# Editing an antibody Fv against an Actinomycetes Fe-S oxidoreductase

The starting design was an antibody Fv set against helices and loops of an Fe-S oxidoreductase from Actinomycetes.

Target: MSDERPLFSALRAAARSSWQSTVVTALALLYARMLGAKPRFEGRTRLFIASGMRGGFARAGTTVGGVFLTGKDPSARLIRHESVHADQWARYGFTFPVRYWIEELRNPRGKNRFEIEAGLEDGGYVG

Starting design: VH: QVQLVQSGAEVKKPGSSVKVSCKASGGDLNKSAFNWVRQAPGQGLEWMGGILPVNGRANYAQKFQGRVTITADKSTSTAYMELSSLRSEDTAVYYCARVEAPDYYDKDFKHVWGQGTTVTVSS VL: QSVLTQPPSASGTPGQRVTISCSGSSSDFEKYGYNWYQQLPGTAPKLLIYDDDERPSGVPDRFSGSKSGTSASLAISGLQSEDEADYYCAATNYIRKVLVFGGGIKLTVL

Numbering is sequential along each chain. The heavy chain covered the target's C-terminal stretch, including Ile116, Leu120 and Tyr125, while light-chain carboxylates paired with target Arg44, Arg77 and Arg80.

All structures and effects on binding were computed, and none was tested experimentally. Each step edited the parent, the best design so far, and only predicted improvements were carried forward.

## 1. Heavy-chain Lys31 and Asn35

The heavy chain took methionine in place of Lys31, which touched target Ile116, and tryptophan in place of Asn35, which hydrogen-bonded to target Tyr125's backbone. According to the model, the pair likely had no effect on binding. Both contacts survived, and added packing on target Lys111 and Tyr125 may have been offset by losses elsewhere.

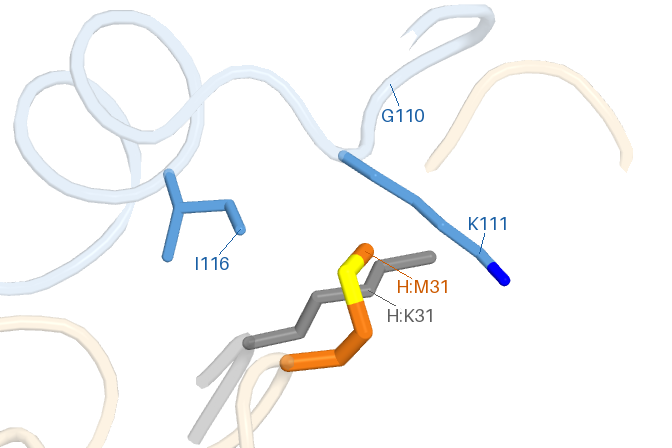
Methionine in place of heavy-chain Lys31 near target Lys111 and Ile116, with the old side chain gray, the new orange and the target blue. In every panel, a dashed line is a polar contact in that particular model; a bond that most other predictions lack is treated as absent in the text.

## 2. Heavy-chain Tyr105, light-chain Lys97

Lysine went in place of heavy-chain Tyr105, which hydrogen-bonded to target Arg59 and touched Arg109 and Gly110. Valine replaced light-chain Lys97, which grazed target Gly127. Relative to the parent, predicted binding deteriorated sharply. No reliable pose emerged, leaving the cause unclear.

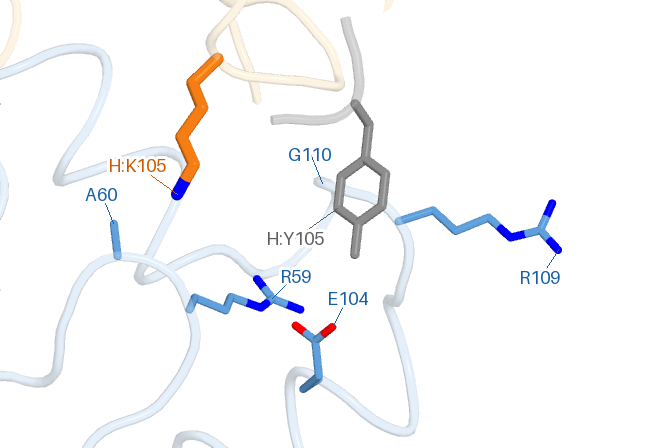
Lysine in place of heavy-chain Tyr105, overlaid on the parent's pose near target Arg59, Arg109 and Gly110.

## 3. Light-chain Gly33

Isoleucine went in place of light-chain Gly33, which had no lasting contact. Under this edit, interaction was predicted to be favoured, and the variant became the parent. Ile33 rested against target Arg80 and Gly123, probably filling empty space. The pose shifted, costing heavy-chain Asn35 its hydrogen bond.

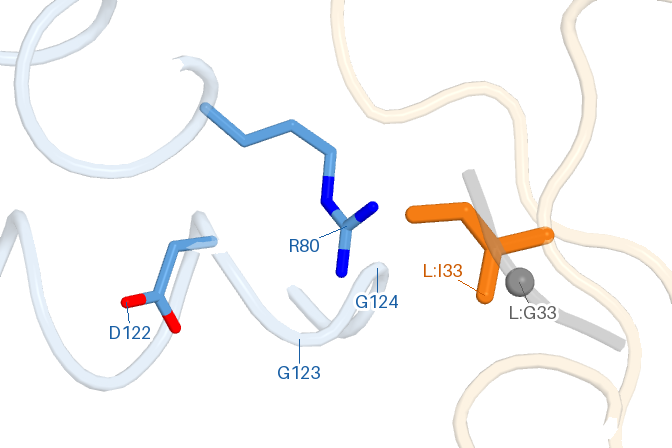
Isoleucine in place of light-chain Gly33 near target Arg80 and Gly123, with the old binder overlaid on the new pose.

## 4. Heavy-chain Pro102 and Tyr104

The heavy chain took arginine in place of Pro102, which brushed target Arg77 and Gly119, and proline in place of the unengaged Tyr104. This variant probably bound better, by the model's estimate, and became the parent. Pro104 met target Leu78 and His81, Arg102 made a backbone hydrogen bond with target Gly119, and Asn35 regained its bond. Together these apparently outweighed placing Arg102 beside the positive target Arg77.

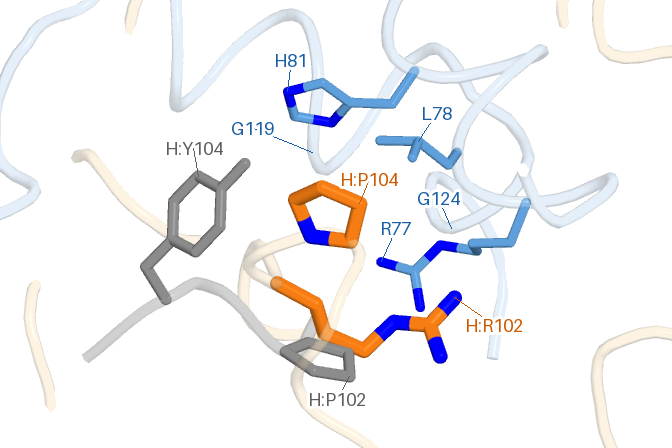
Heavy-chain Arg102 and Pro104 edits near target Arg77, Leu78, His81 and Gly119, with the old binder overlaid.

## 5. Heavy-chain Pro53, Arg102 and Phe109, light-chain Asp52

The heavy chain took alanine in place of Pro53, tyrosine for Arg102 and valine for Phe109; asparagine replaced light-chain Asp52. Only Arg102 had steadily engaged the target. Predicted recognition was poorer. Tyr102 kept the bond to target Gly119, and the contacts did not explain the decline.

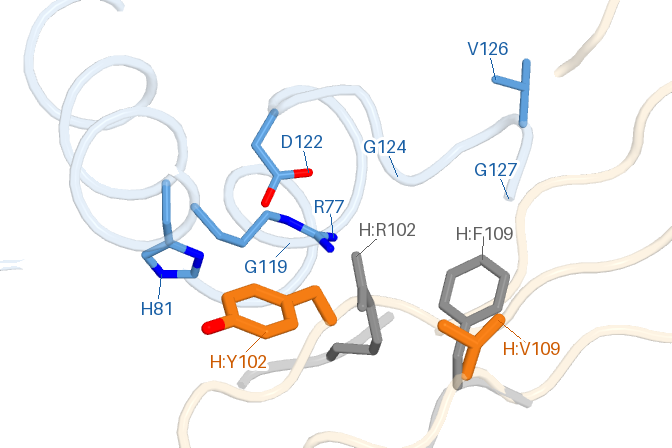
Heavy-chain Tyr102 and Val109 edits with target Arg77, Gly119 and Val126.

## 6. Heavy-chain Tyr105 and Phe109, light-chain Tyr94 and Leu99

The heavy chain took leucine in place of Tyr105 and lysine for Phe109; the light chain, aspartate for Tyr94 and tyrosine for Leu99. Tyr105 had touched target Leu78, and Tyr94 target Arg80 and Arg44's backbone. The model suggested that these edits likely diminished binding. Those contacts vanished, as did heavy-chain Asn55's bond to target Glu117, plausibly outweighing Tyr99's new contact with target Val126.

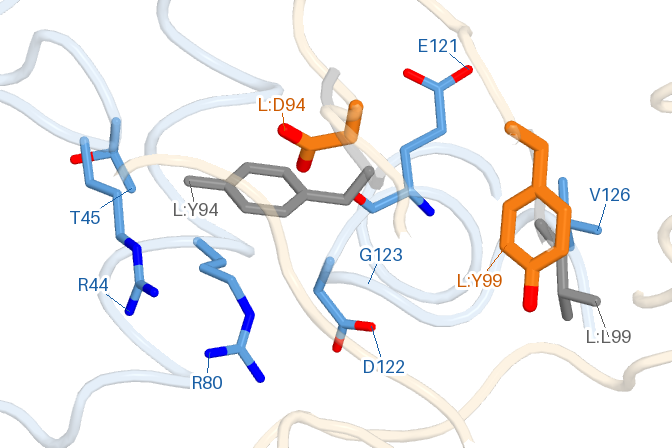
Light-chain Asp94 and Tyr99 edits with target Arg44, Arg80 and Val126.

## 7. Heavy-chain Asn30

Histidine went in place of heavy-chain Asn30, which grazed target Ile116. Against the parent, predicted binding persisted about unchanged. The ring leaned more fully on Ile116, evidently adding little.

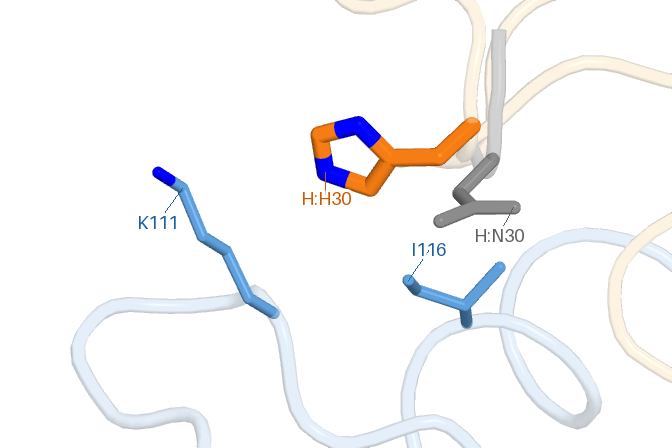
Histidine in place of heavy-chain Asn30 near target Lys111 and Ile116.

## 8. Heavy-chain Leu52, light-chain Leu99

Methionine went in place of heavy-chain Leu52, which lay against target Leu120 and Glu121, and arginine replaced the unengaged light-chain Leu99. Under these edits, modelled interaction was disfavoured. Met52 kept both contacts and Arg99 hydrogen-bonded to target Gly127's backbone, but heavy-chain Asn35 lost its bond, a possible cause.

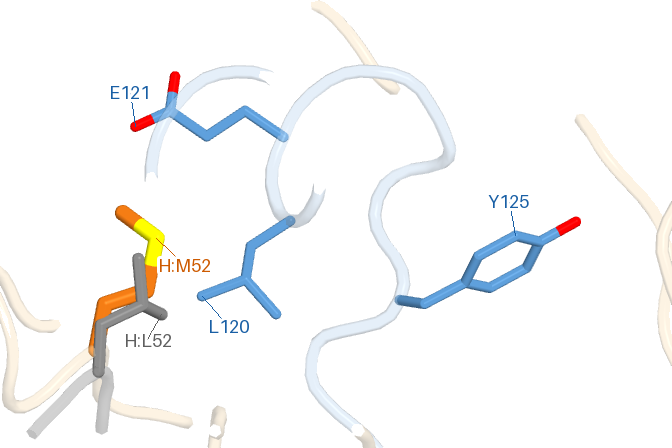
Methionine in place of heavy-chain Leu52 near target Leu120, Glu121 and Tyr125.

## 9. Heavy-chain Arg102, Asp106 and Phe109, light-chain Thr92

The heavy chain took phenylalanine in place of Arg102, histidine for Asp106 and isoleucine for Phe109; serine replaced light-chain Thr92. Except for Arg102, these had at most skimmed the target. The variant was computed to bind worse. Phe102 preserved the backbone bond, but heavy-chain Ala33 left target Leu120, perhaps loosening hydrophobic packing.

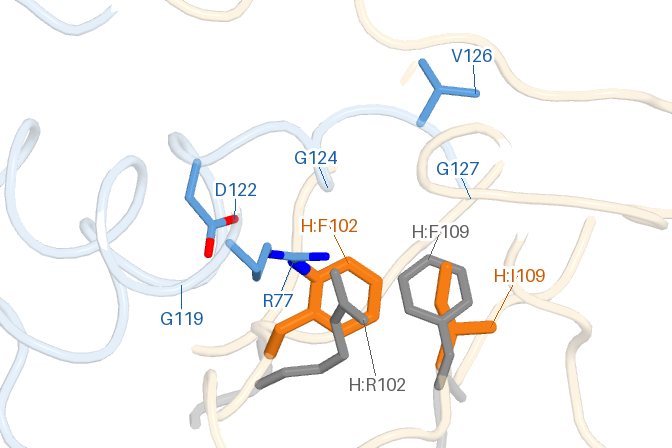
Heavy-chain Phe102 and Ile109 edits with target Arg77, Gly119 and Gly127.

## 10. Heavy-chain Arg102 and Phe109, light-chain Arg96 and Leu99

The heavy chain took tyrosine in place of Arg102 and leucine for Phe109; the light chain, lysine for Arg96 and arginine for Leu99. Only Arg102 had lasting contacts. Predicted recognition was far poorer. Tyr102 reached target His81 and Arg99 target Val126, but heavy-chain Ala33, Asn35 and Val54 lost contacts with target Leu120, Tyr125 and Ile116, which probably mattered more.

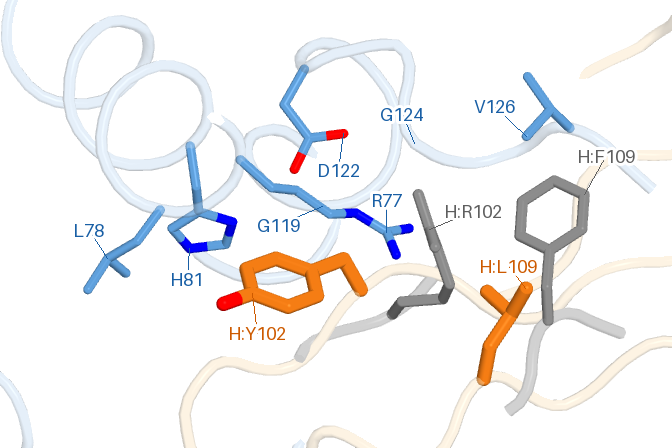
Heavy-chain Tyr102 and Leu109 edits with target Arg77, His81 and Gly119.

## 11. Heavy-chain Asn55 and Asp103

The heavy chain took phenylalanine in place of Asn55, hydrogen-bonded to target Glu117, and tyrosine for Asp103, which brushed target Arg77. By the model's account, this likely diminished binding. Phe55 met target Arg113, Phe114 and Glu117, and Tyr103 engaged target Arg77, Gly110 and Glu115. These gains apparently could not repay the hydrogen bonds lost at heavy-chain positions 55 and 35.

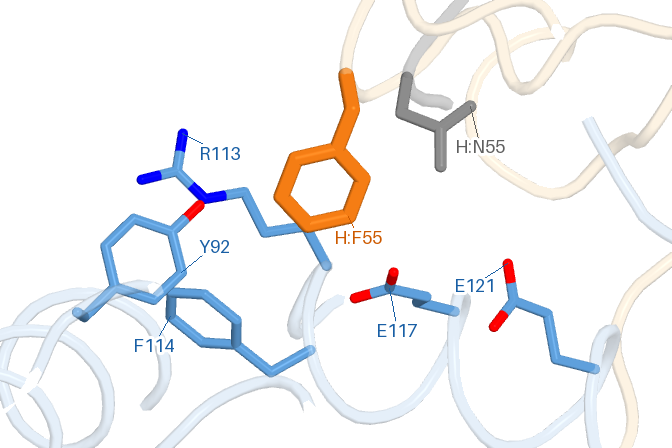
Phenylalanine in place of heavy-chain Asn55 near target Arg113, Phe114 and Glu117.

## 12. Heavy-chain Ala33, Asn55, Arg57 and Tyr105

The heavy chain took tryptophan in place of Ala33, tyrosine for Asn55, lysine for Arg57 and arginine for Tyr105. Their target partners had been Leu120, Glu117, Glu121 and Leu78, respectively. Compared with the parent, predicted binding deteriorated greatly. In a shifted pose, Trp33 met target Tyr125 and Arg105 paired with target Glu82. Losing the polar links to Glu117 and Glu121 probably cost more.

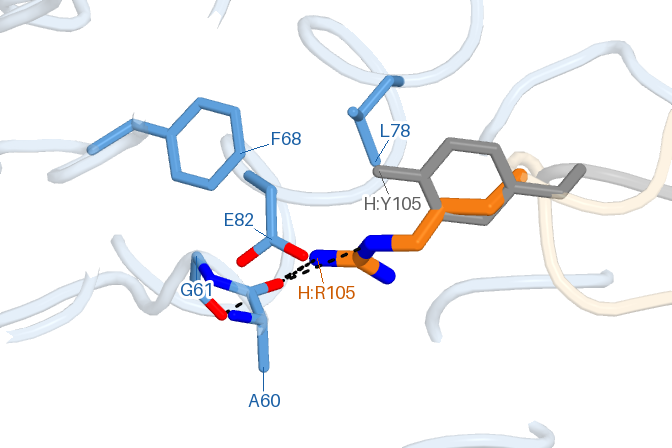
Arginine in place of heavy-chain Tyr105 near target Leu78 and Glu82.

## 13. Heavy-chain Asn55, Arg57 and Glu100, light-chain Leu99

The heavy chain took threonine in place of Asn55 and leucine for Arg57, the glutamate partners, plus tyrosine for Glu100, which grazed target Leu120. Isoleucine replaced light-chain Leu99. Under these edits, modelled interaction was strongly disfavoured. Ile99 reached target Tyr125 and Val126, but the hydrogen bond to target Glu117 and salt bridge to Glu121 disappeared, again suggesting that this acidic patch needed polar partners.

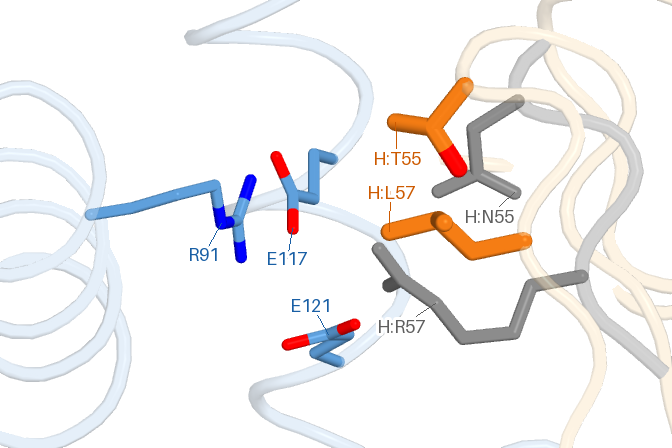
Heavy-chain Thr55 and Leu57 edits with target Arg91, Glu117 and Glu121.

## 14. Heavy-chain Arg102 and Phe109

The heavy chain took isoleucine in place of Arg102, bonded to target Gly119, and leucine for the unengaged Phe109. In the model, this variant probably bound worse. Leu109 touched target Gly127, but the Gly119 bond was lost, perhaps because branched isoleucine constrained the backbone.

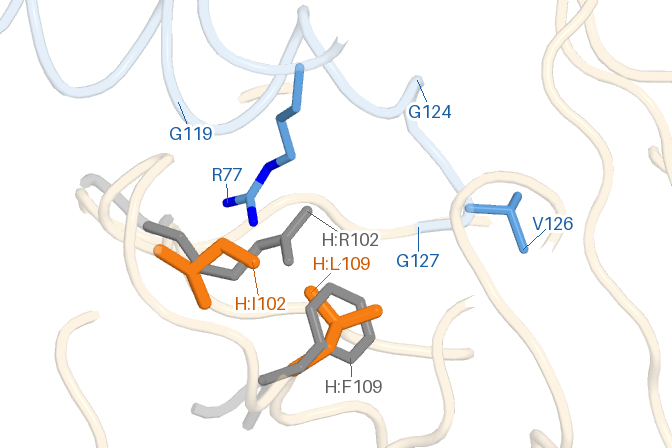
Heavy-chain Ile102 and Leu109 edits with target Arg77, Gly119 and Gly127.

## 15. Light-chain Lys97

Tyrosine went in place of light-chain Lys97, which rested on target Glu121. Predicted recognition was intact, at about the parent's level. The ring settled on target Tyr125 instead, apparently an even trade.

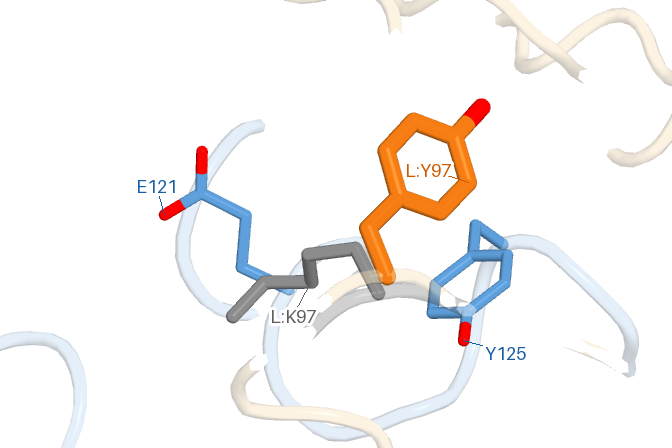
Tyrosine in place of light-chain Lys97 near target Glu121 and Tyr125.

## 16. Light-chain Asp51

Tryptophan went in place of light-chain Asp51, which formed a salt bridge with target Arg80. From the model, this single edit likely diminished binding greatly. The indole lay against Arg80 but could not balance its charge, the probable reason, though its bulk may also have interfered.

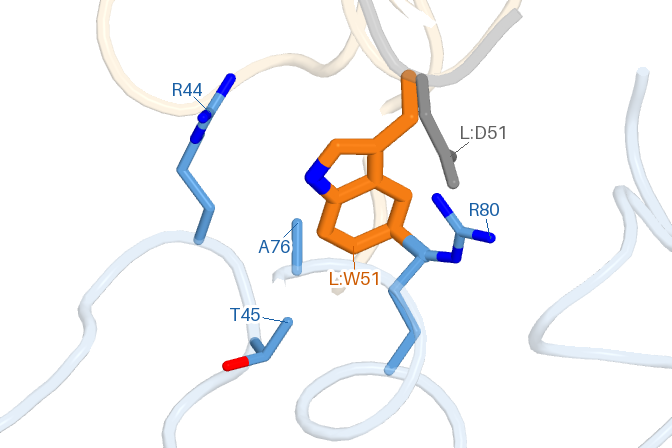
Tryptophan in place of light-chain Asp51 near target Arg44 and Arg80, with the old binder overlaid.

## 17. Heavy-chain Leu52, Asp103 and Tyr105, light-chain Tyr94

The heavy chain took methionine in place of Leu52 (on target Leu120 and Glu121), tyrosine for Asp103 (grazing target Arg77) and aspartate for Tyr105 (on target Leu78). Phenylalanine replaced light-chain Tyr94, which engaged target Arg44 and Arg80. Relative to the parent, predicted binding improved, and the edits were kept.

The pose shifted. Phe94 nestled among target Arg80, Ser83, Val84, Glu121 and Asp122, perhaps more easily buried without a hydroxyl, and flexible Met52 added target Glu117 and Tyr125. Tyr103 and Asp105 made little or no contact. No edit could be credited alone, and Met52 had accompanied a decline in step 8.

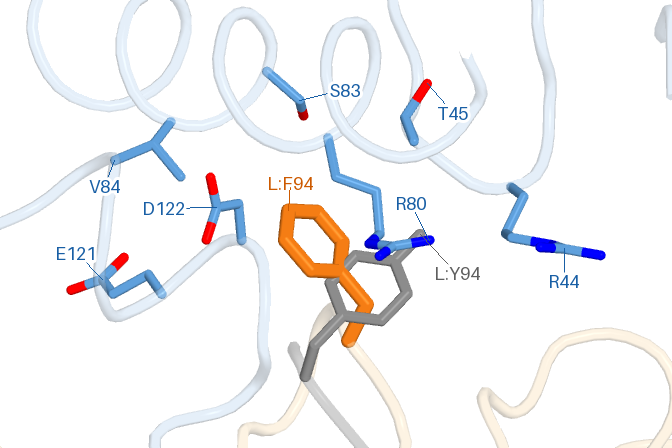
Phenylalanine in place of light-chain Tyr94 near target Arg80, Ser83, Val84, Glu121 and Asp122.

## The resulting design

Step 17 gave the best design, predicted to bind far better than the start, with moderate confidence in its interface.

Final design: VH: QVQLVQSGAEVKKPGSSVKVSCKASGGDLNKSAFNWVRQAPGQGLEWMGGIMPVNGRANYAQKFQGRVTITADKSTSTAYMELSSLRSEDTAVYYCARVEARYPDDKDFKHVWGQGTTVTVSS VL: QSVLTQPPSASGTPGQRVTISCSGSSSDFEKYIYNWYQQLPGTAPKLLIYDDDERPSGVPDRFSGSKSGTSASLAISGLQSEDEADYYCAATNFIRKVLVFGGGIKLTVL

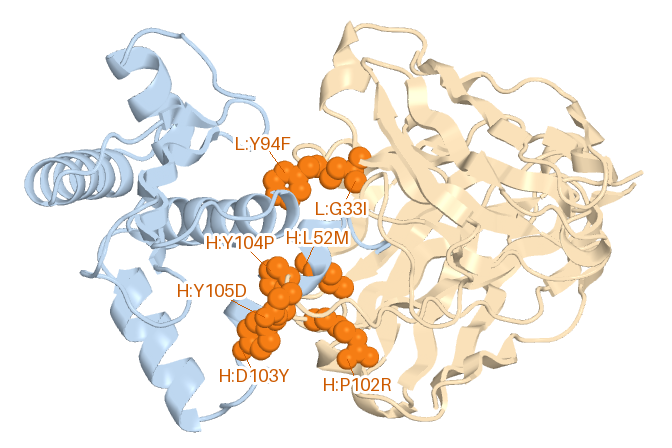
The final complex, with the target pale blue, the binder pale orange and side chains that differ from the start as orange spheres.

## What the target wanted

The predictions favoured matched polar partners: a carboxylate at light-chain 51 for target Arg77 and Arg80, and heavy-chain Asn55 and Arg57 for target Glu117 and Glu121. They also favoured nonpolar packing, from light-chain Ile33 on target Arg80 and, within combined edits, light-chain Phe94 by target Val84, heavy-chain Pro104 by target Leu78 and His81, and heavy-chain Met52 beside the small Ala33 over target Leu120 and Tyr125.

They argued against trading those polar partners for bulky or hydrophobic side chains, even when new contacts appeared. Replacing heavy-chain Arg102 was also consistently disfavoured, though it was never tried alone.